# Designing a minibinder against a Kallipyga GIY-YIG nuclease family protein

The target is a GIY-YIG nuclease family protein from Kallipyga.

Target sequence: MLNEKKTYTTYILKCSDGTYYTGYARSLEDRIRLHQEGRGAKYTRSRRPVRLAASWPFSSRSTAMKLEAAIKKCSHKEKEVLVQKKPSPKQMEEDFLKNNKSCS

Starting binder sequence: SLAAEIEWMIERMVEQFEDQFGGLVSTRRERRRFNRIIREFIRTARRDARTLEELDDIIDAYQERMQRFIDRIHQ

Predicted starting complex, target first:
């Protein structure tokens, strides 16, 4: 129990209007429930129901936060590619954080 | 450096508090309380976080505190 590592998940939700919301969370299930209840964020509150479109778990909060920031700069089309391809967490880290790739 | 990463994470968390929760407060009184929680987070994190794990614990505590505040507003 003392050796259990915390997990930080970067995620993309698809909203009812077809747009995407990007975030990160310690408990993805809890965070999604809050979004569905209208307590997650203003953007998603008016665009419910939402659904999980993609997620990427990491052991580092910093990594999850950096990836979230990078994905937020992506266009709708670029987010659709991420949602369709669902690259592994390692691939995402390499593509966006280590190789200095960006969607813009 | 570790200190630079801690400071970056503090600043990023302030942005994320605003993104996730800022639009869920609607009155002047609610905004003042929201802003006070953010200021307390910044002060506590800068004073007490010596490691990323300690910062993570502080972040977790303030995310929970902010969520409880938002839940109370929307009861």
């Amino acid at each position: 129990m003392l050796n259990e590592k915390k997990t930080y998940t970067t995620y993309i939700l698809k909203c009812s209007d077809g747009t995407y919301y990007t975030g990160y969370a310690r408990s993805l299930e809890d965070r999604i429930r809050l979004h569905q209840e209208g307590r997650g964020a203003k953007y998603t509150r008016s665009r419910r129901p939402v659904r999980l479109a993609a997620s990427w778990p990491f052991s580092s909060r910093s990594t999850a936060m950096k990836l979230e920031a990078a994905i937020k700069k992506c266009s709708h089309k670029e987010k659709e590619v991420l949602v369709q391809k669902k690259p592994s967490p390692k691939q995402m880290e390499e593509d966006f954080l280590k190789n200095n790739k960006s969607c813009s | 450096s570790l200190a630079a990463e801690i400071e970056w994470m503090i600043e990023r968390m302030v942005e994320q508090f605003e993104d996730q929760f800022g639009g869920l407060v609607s009155t002047r009184r609610e905004r003042r309380r929201f802003n006070r929680i953010i200021r307390e987070f910044i002060r506590t994190a800068r004073r007490d976080a010596r490691t990323l794990e300690e910062l993570d614990d502080i972040i977790d505590a303030y995310q929970e505190r902010m969520q409880r505040f938002i839940d109370r507003i929307h009861q």

All structures and binding effects described here are computed predictions, not measurements.

## Helix 3 and the region around target R61

The first candidate makes the substitution I59F in the starting binder, our initial template, where I59 rests against target R61. Should the binder carry I59F, its affinity for the target is predicted to fall. The ring still meets R61, but binder R12 loses its contacts with target E68 and A69. The extra bulk may shift how the binder sits.

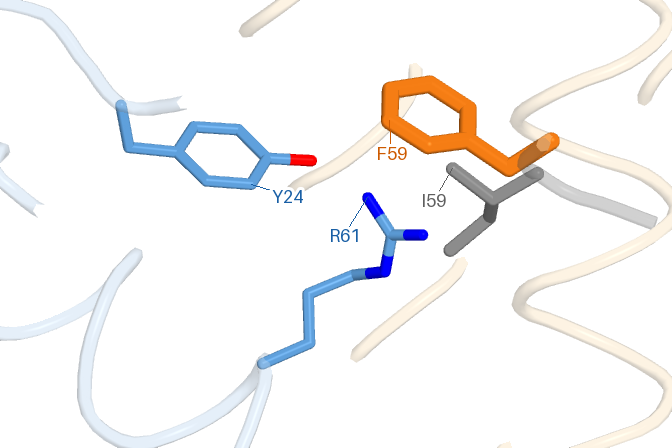
I59F beside target Y24 and R61, with the old side chain in gray, the new one in orange and target residues in blue. These views use one predicted model apiece and draw its polar contacts as dashes; some don't hold up in repeat predictions, and the text doesn't count them.

Binder Q63 only grazes target Y24 and R61, and the next candidate tests Q63E. As a result, predicted affinity is neither gained nor lost to any clear degree. The glutamate hydrogen-bonds to Y24 and forms a salt bridge with R61, but the cost of stripping water from a charge may cancel the benefit. The template keeps Q63.

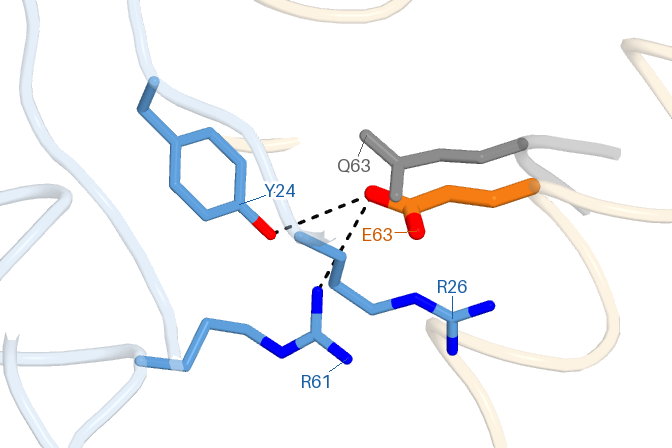
Q63E with target Y24, R26 and R61.

Binder E5 hydrogen-bonds to target S62, while binder D56 holds target R61 through packing, a salt bridge and a hydrogen bond involving the backbone. Introduce E5Q and D56L together and what you get is a steep decline in predicted binding. The model cannot place this binder reliably, so no new contacts can be read. Removing both acids may weaken anchoring, but their effects cannot be separated.

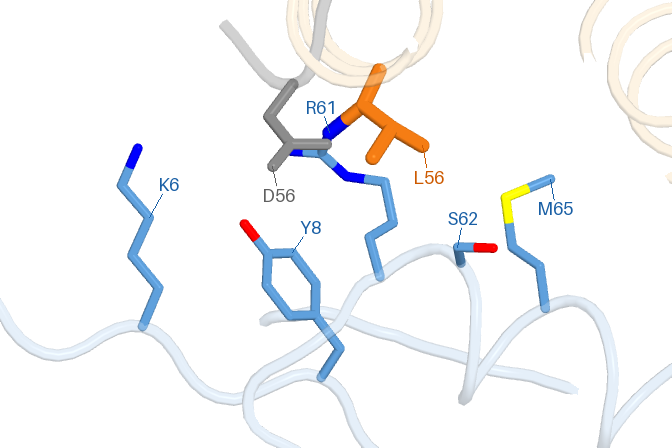
The D56L site with target K6, Y8, R61 and S62.

Another pair, E5D and I59K, alters the hydrogen bond to target S62 and the packing against target R61. Once both are in the sequence, affinity is expected to be much lower. The shorter D5 finds no lasting partner, and K59 brings a positive charge next to R61. Either could be responsible.

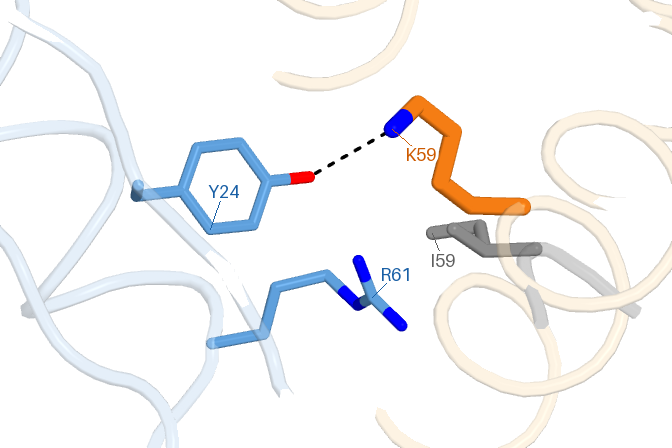
I59K near target Y24 and R61.

## The helices flanking target M65

Binder M13, in helix 1, lies against target M65. M13Y is predicted to be unfavorable for binding. The tyrosine keeps that contact and also reaches target Y24, so the contacts do not explain the loss. A rigid ring may fit here less comfortably than a flexible methionine.

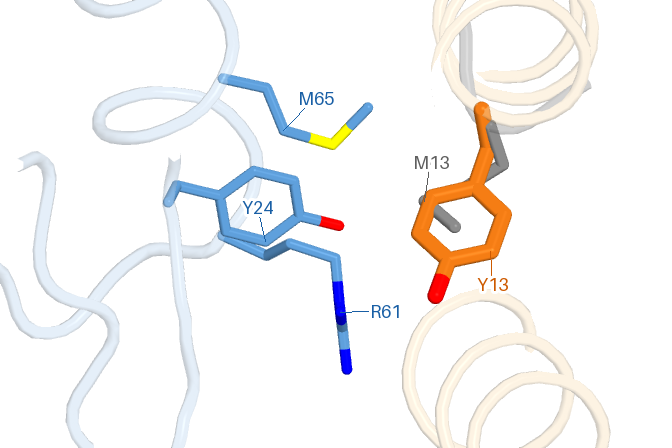
M13Y with target Y24, R61 and M65.

D56N turns the acid that grips target R61 into an amide. If this substitution is made, modelled binding is likely to be comparable. N56 gives up the salt bridge but still packs and hydrogen-bonds with R61, suggesting that the charge is dispensable when a small polar group remains. The template retains D56.

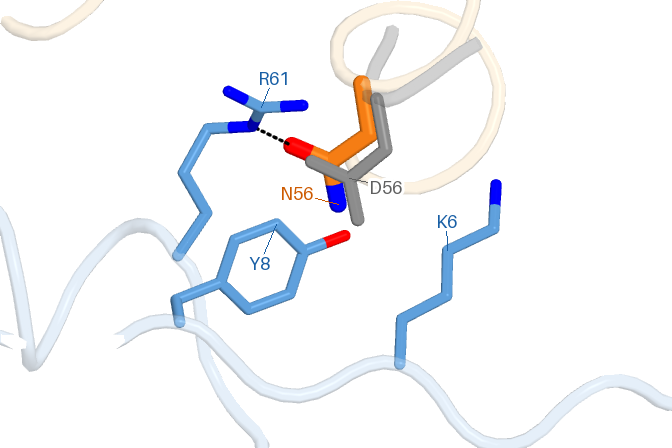
D56N with target K6, Y8 and R61.

M13A shortens the side chain touching target M65, and its partner D56F replaces the acid at target R61. Should the binder carry both, its predicted affinity will fall. A13 hardly reaches M65. F56 lies against target R61 and S62 without polar bonds, and binder D57 and I59 lose their contacts with target K6 and R61, respectively. Poorer packing and lost polar bonds may both contribute.

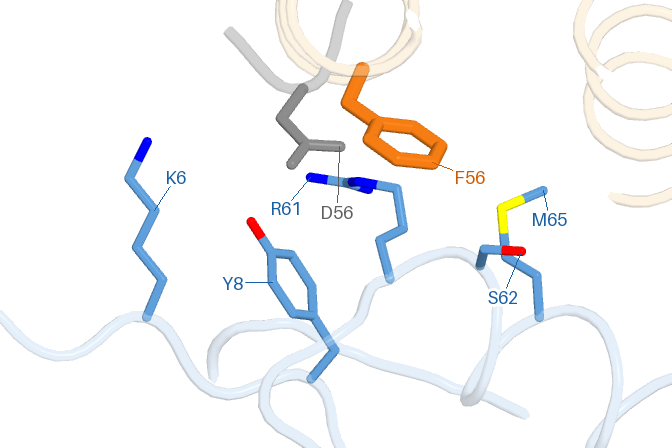
D56F among target K6, R61, S62 and M65.

## Helix 1 along target Y21, R31 and E68

Binder Q20 packs and hydrogen-bonds with target R31, whereas binder I70 has no consistent contact with the target. As a result of Q20E and I70L together, affinity is predicted to be gained. E20 forms a salt bridge with R31 and a hydrogen bond to target Y21, despite lying near the acidic target E68 and despite binder Q16 losing its bond to E68. L70 stays out of contact. The new salt bridge is a plausible cause, though neither substitution is tested alone. This candidate becomes the template.

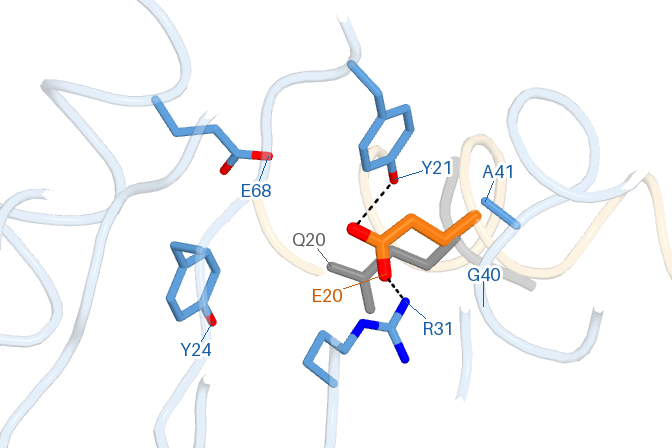
Q20E with target Y21, Y24, R31 and E68.

Next come Q16R and E20R. Binder Q16 rests on target Y24, and E20 bonds with target Y21 and R31. Introduce both arginines and what you get is a decline in computed binding. R16 pairs with target E68 but approaches the positive target K72. R20 hydrogen-bonds to the backbone of Y24, yet now faces R31 with a like charge. Repulsion probably outweighs the new bonds, and the template stands.

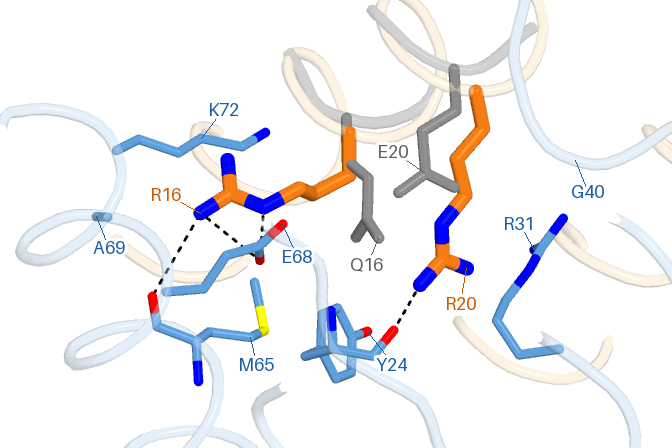
Q16R and E20R near target Y24, R31, E68 and K72.

In this template, binder E5 has a salt bridge to target K66 as well as its hydrogen bond to target S62. Once E5W is in the sequence, predicted affinity will be far lower. Tryptophan leans on K66 but replaces neither bond. The site appears to want both the charge and the reach of glutamate, which fits the earlier pairs containing E5Q and E5D.

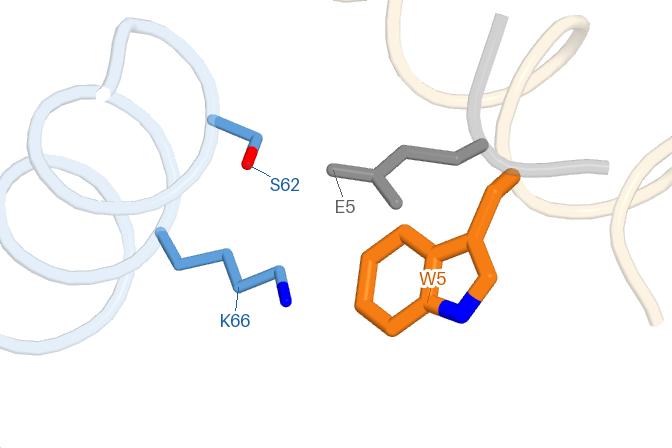
E5W beside target S62 and K66.

Binder R12 touches target M65 and A69 and forms a salt bridge with target E68, close to the positive target K72. R12F is predicted to be favorable for binding. The ring settles against target Y24, M65 and E68. Binder Q16 regains its hydrogen bond to E68, while binder F21 and Q63 pick up contacts with target R31 and R61, respectively. Covering nonpolar surface and relieving repulsion from K72 seem to be worth more than the salt bridge. F12 joins the template.

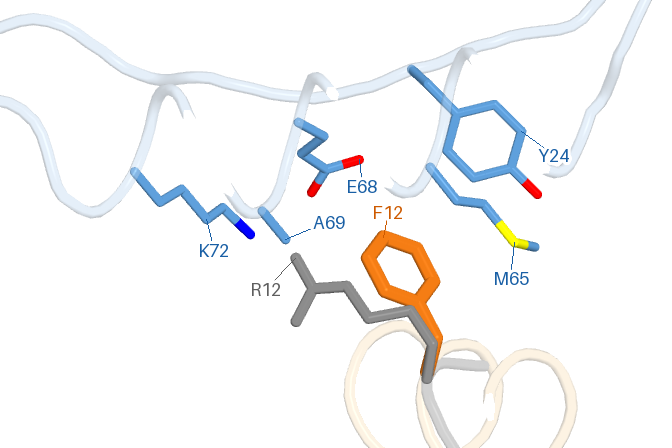
R12F with target Y24, M65, E68 and K72.

Binder F21 now lies against target R31. If F21Q is made, modelled binding is likely to be better. The glutamine only brushes target R31 and G40, but neighboring binder E20 gains packing against target Y21. Removing the ring may let this end of the helix sit more closely. Q21 is carried forward.

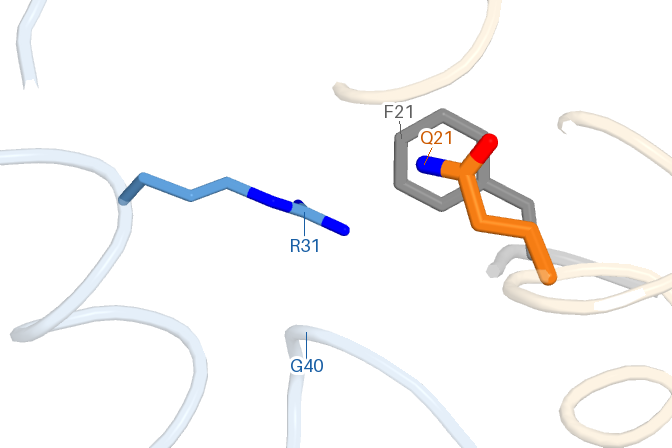
F21Q near target R31 and G40.

## The binder's N-terminal end and the target R61–K66 patch

I59E places an acid where the binder's isoleucine rests against target R61. Should the binder carry it, its affinity is predicted to fall sharply. E59 does form a salt bridge with R61, but binder D56, M13 and E20 lose packing against target R61, Y24 and A41, respectively. Together with I59F and the pair containing I59K, this suggests that the position needs a moderately sized hydrophobic side chain to seat the binder.

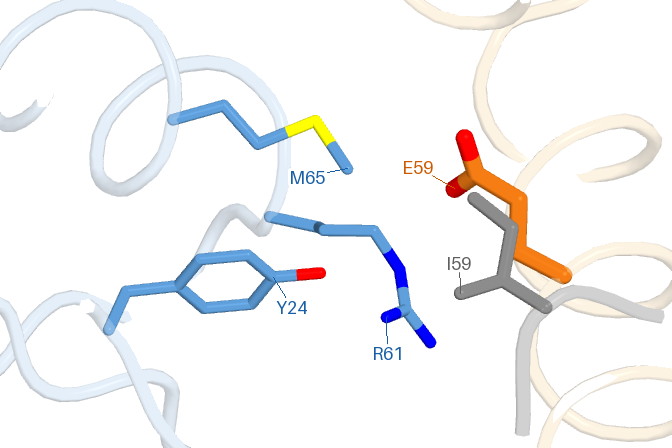
I59E with target Y24, R61 and M65.

Binder S1, at the start of the chain, makes no persistent contact with the target. As a result of S1N, essentially no predicted affinity is gained or lost. N1 also stays clear of the target, which probably explains the indifference. The template keeps S1.

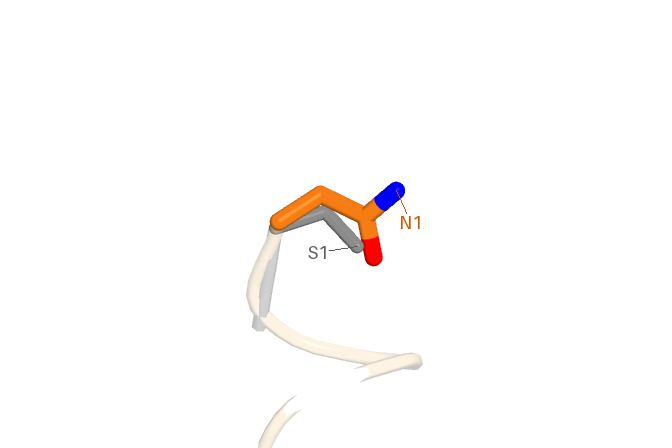
S1N, with no target residue close enough to be drawn.

Binder M9 nestles among target R61, S62 and M65. Introduce M9D and what you get is a decline in predicted binding. D9 bonds with target S62 and K66, but binder E5 loses its bonds to those same residues, and position 9 no longer touches R61. The aspartate appears to take over existing partners while giving up hydrophobic packing.

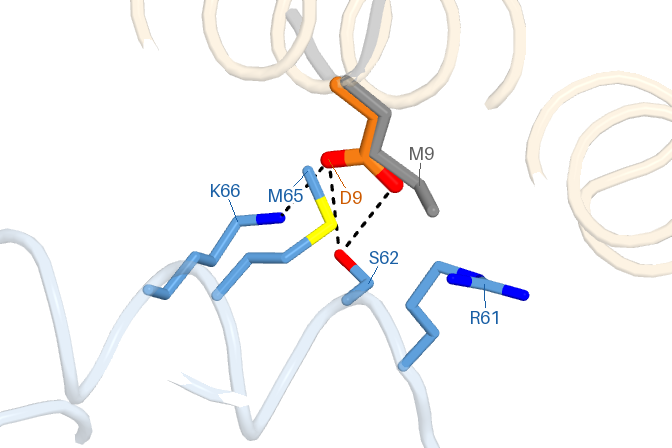
M9D with target R61, S62, M65 and K66.

## Contacts across helices 1 and 3

Binder F12 covers target Y24, M65 and E68, while binder D60 forms salt bridges with target K6, R26 and R61. Once F12V and D60E are in the sequence, affinity is expected to be much lower. V12 reaches only M65, and E60 keeps K6 and R26 but loses R61. Binder E20 and L24 also lose contacts with the target. Both substitutions may matter, one covering less surface and the other misplacing a charge.

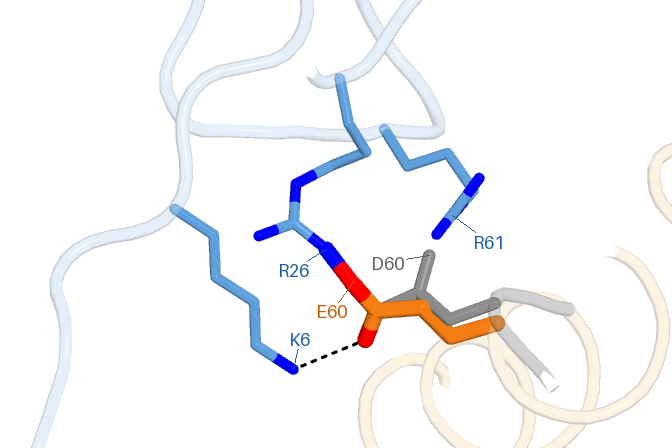
D60E beside target K6, R26 and R61.

F12M and D60L change the same ring and the same acid. This pair is predicted to be unfavorable for binding. M12 again touches only target M65, and L60 merely skims target R26 and R61, with no salt bridges. Blame cannot be divided, and the contacts do not explain why removing the charge here costs less than the previous pair does. The template keeps F12 and D60.

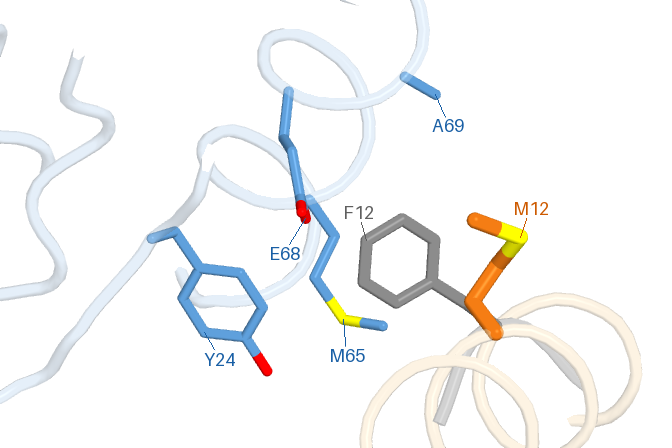
F12M with target Y24, M65, E68 and A69.

M9W enlarges the side chain among target R61, S62 and M65, while D71E lengthens the acid paired with target R39. If both are made, predicted binding is likely to be far poorer. W9 keeps the same neighbors, but E71 loses the salt bridge. Binder M13, Q16 and E20 lose contacts with target M65, Y24 and Y21, respectively. The large ring may displace helix 1, although the lost salt bridge could also contribute.

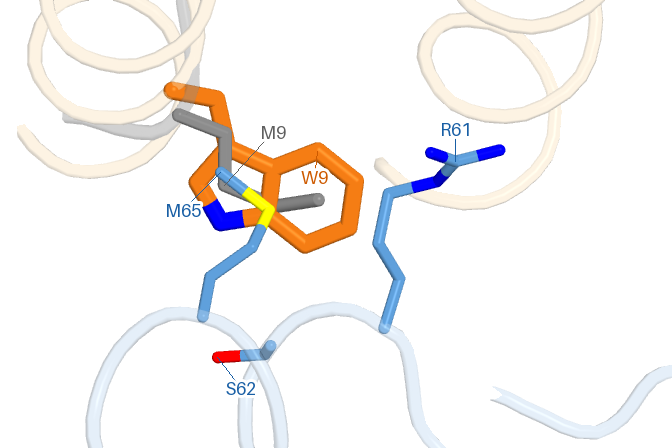
M9W among target R61, S62 and M65.

Binder Q67 lies against target L34. Should the binder carry Q67W, its predicted affinity will hold about steady. Tryptophan touches the same leucine and gains no other partner, suggesting room for bulk but little reward for it. The template keeps Q67.

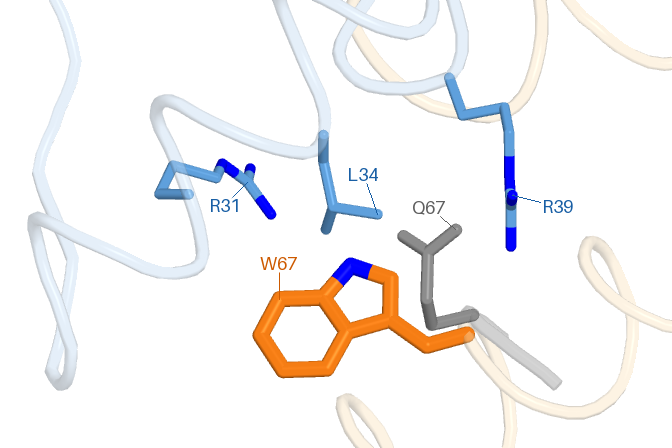
Q67W with target R31, L34 and R39.

## What this target wants from a binder

The best design carries R12F, Q20E, F21Q and I70L, and is predicted to bind far better than the starting binder, with a confidently modelled interface.

Final binder sequence: SLAAEIEWMIEFMVEQFEDEQGGLVSTRRERRRFNRIIREFIRTARRDARTLEELDDIIDAYQERMQRFLDRIHQ

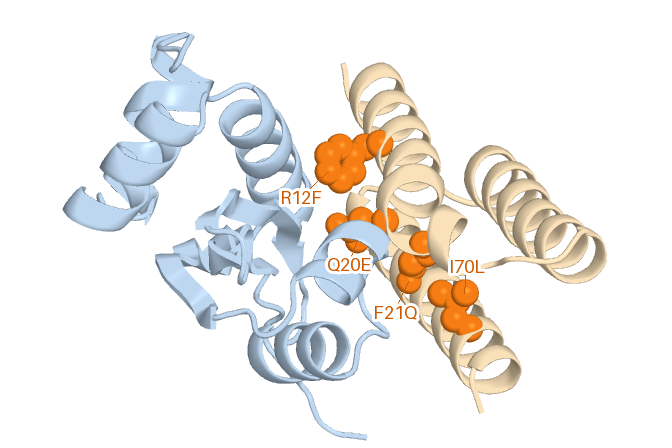
The final complex, with the target in pale blue, the binder in pale orange and the substituted side chains as orange spheres.

The predictions favor a hydrophobic center on helix 1, where binder W8, M9, F12 and M13 surround target M65, and F12 and M13 also meet target Y24. Phenylalanine suits position 12, methionine suits 9 and 13, and glutamine is preferred to phenylalanine at 21. On helix 3, isoleucine is favored at 59, against target R61.

Around this center, the predictions favor well-placed acids facing the target's basic residues: binder E5 at target S62 and K66, binder E20 at target R31, and binder D60 at target K6, R26 and R61. The evidence for E20 and D60, like that for binder D71 at target R39, comes only from paired substitutions. Position 56 accepts aspartate or asparagine, while positions 1, 63 and 67 tolerate the alternatives tried.

The predictions argue against larger rings at binder positions 5, 13 and 59, charges in place of M9 or I59, and probably positive side chains facing target R31 or K72. A new salt bridge is not enough to improve predicted binding when it comes at the expense of packing or of bonds already in place.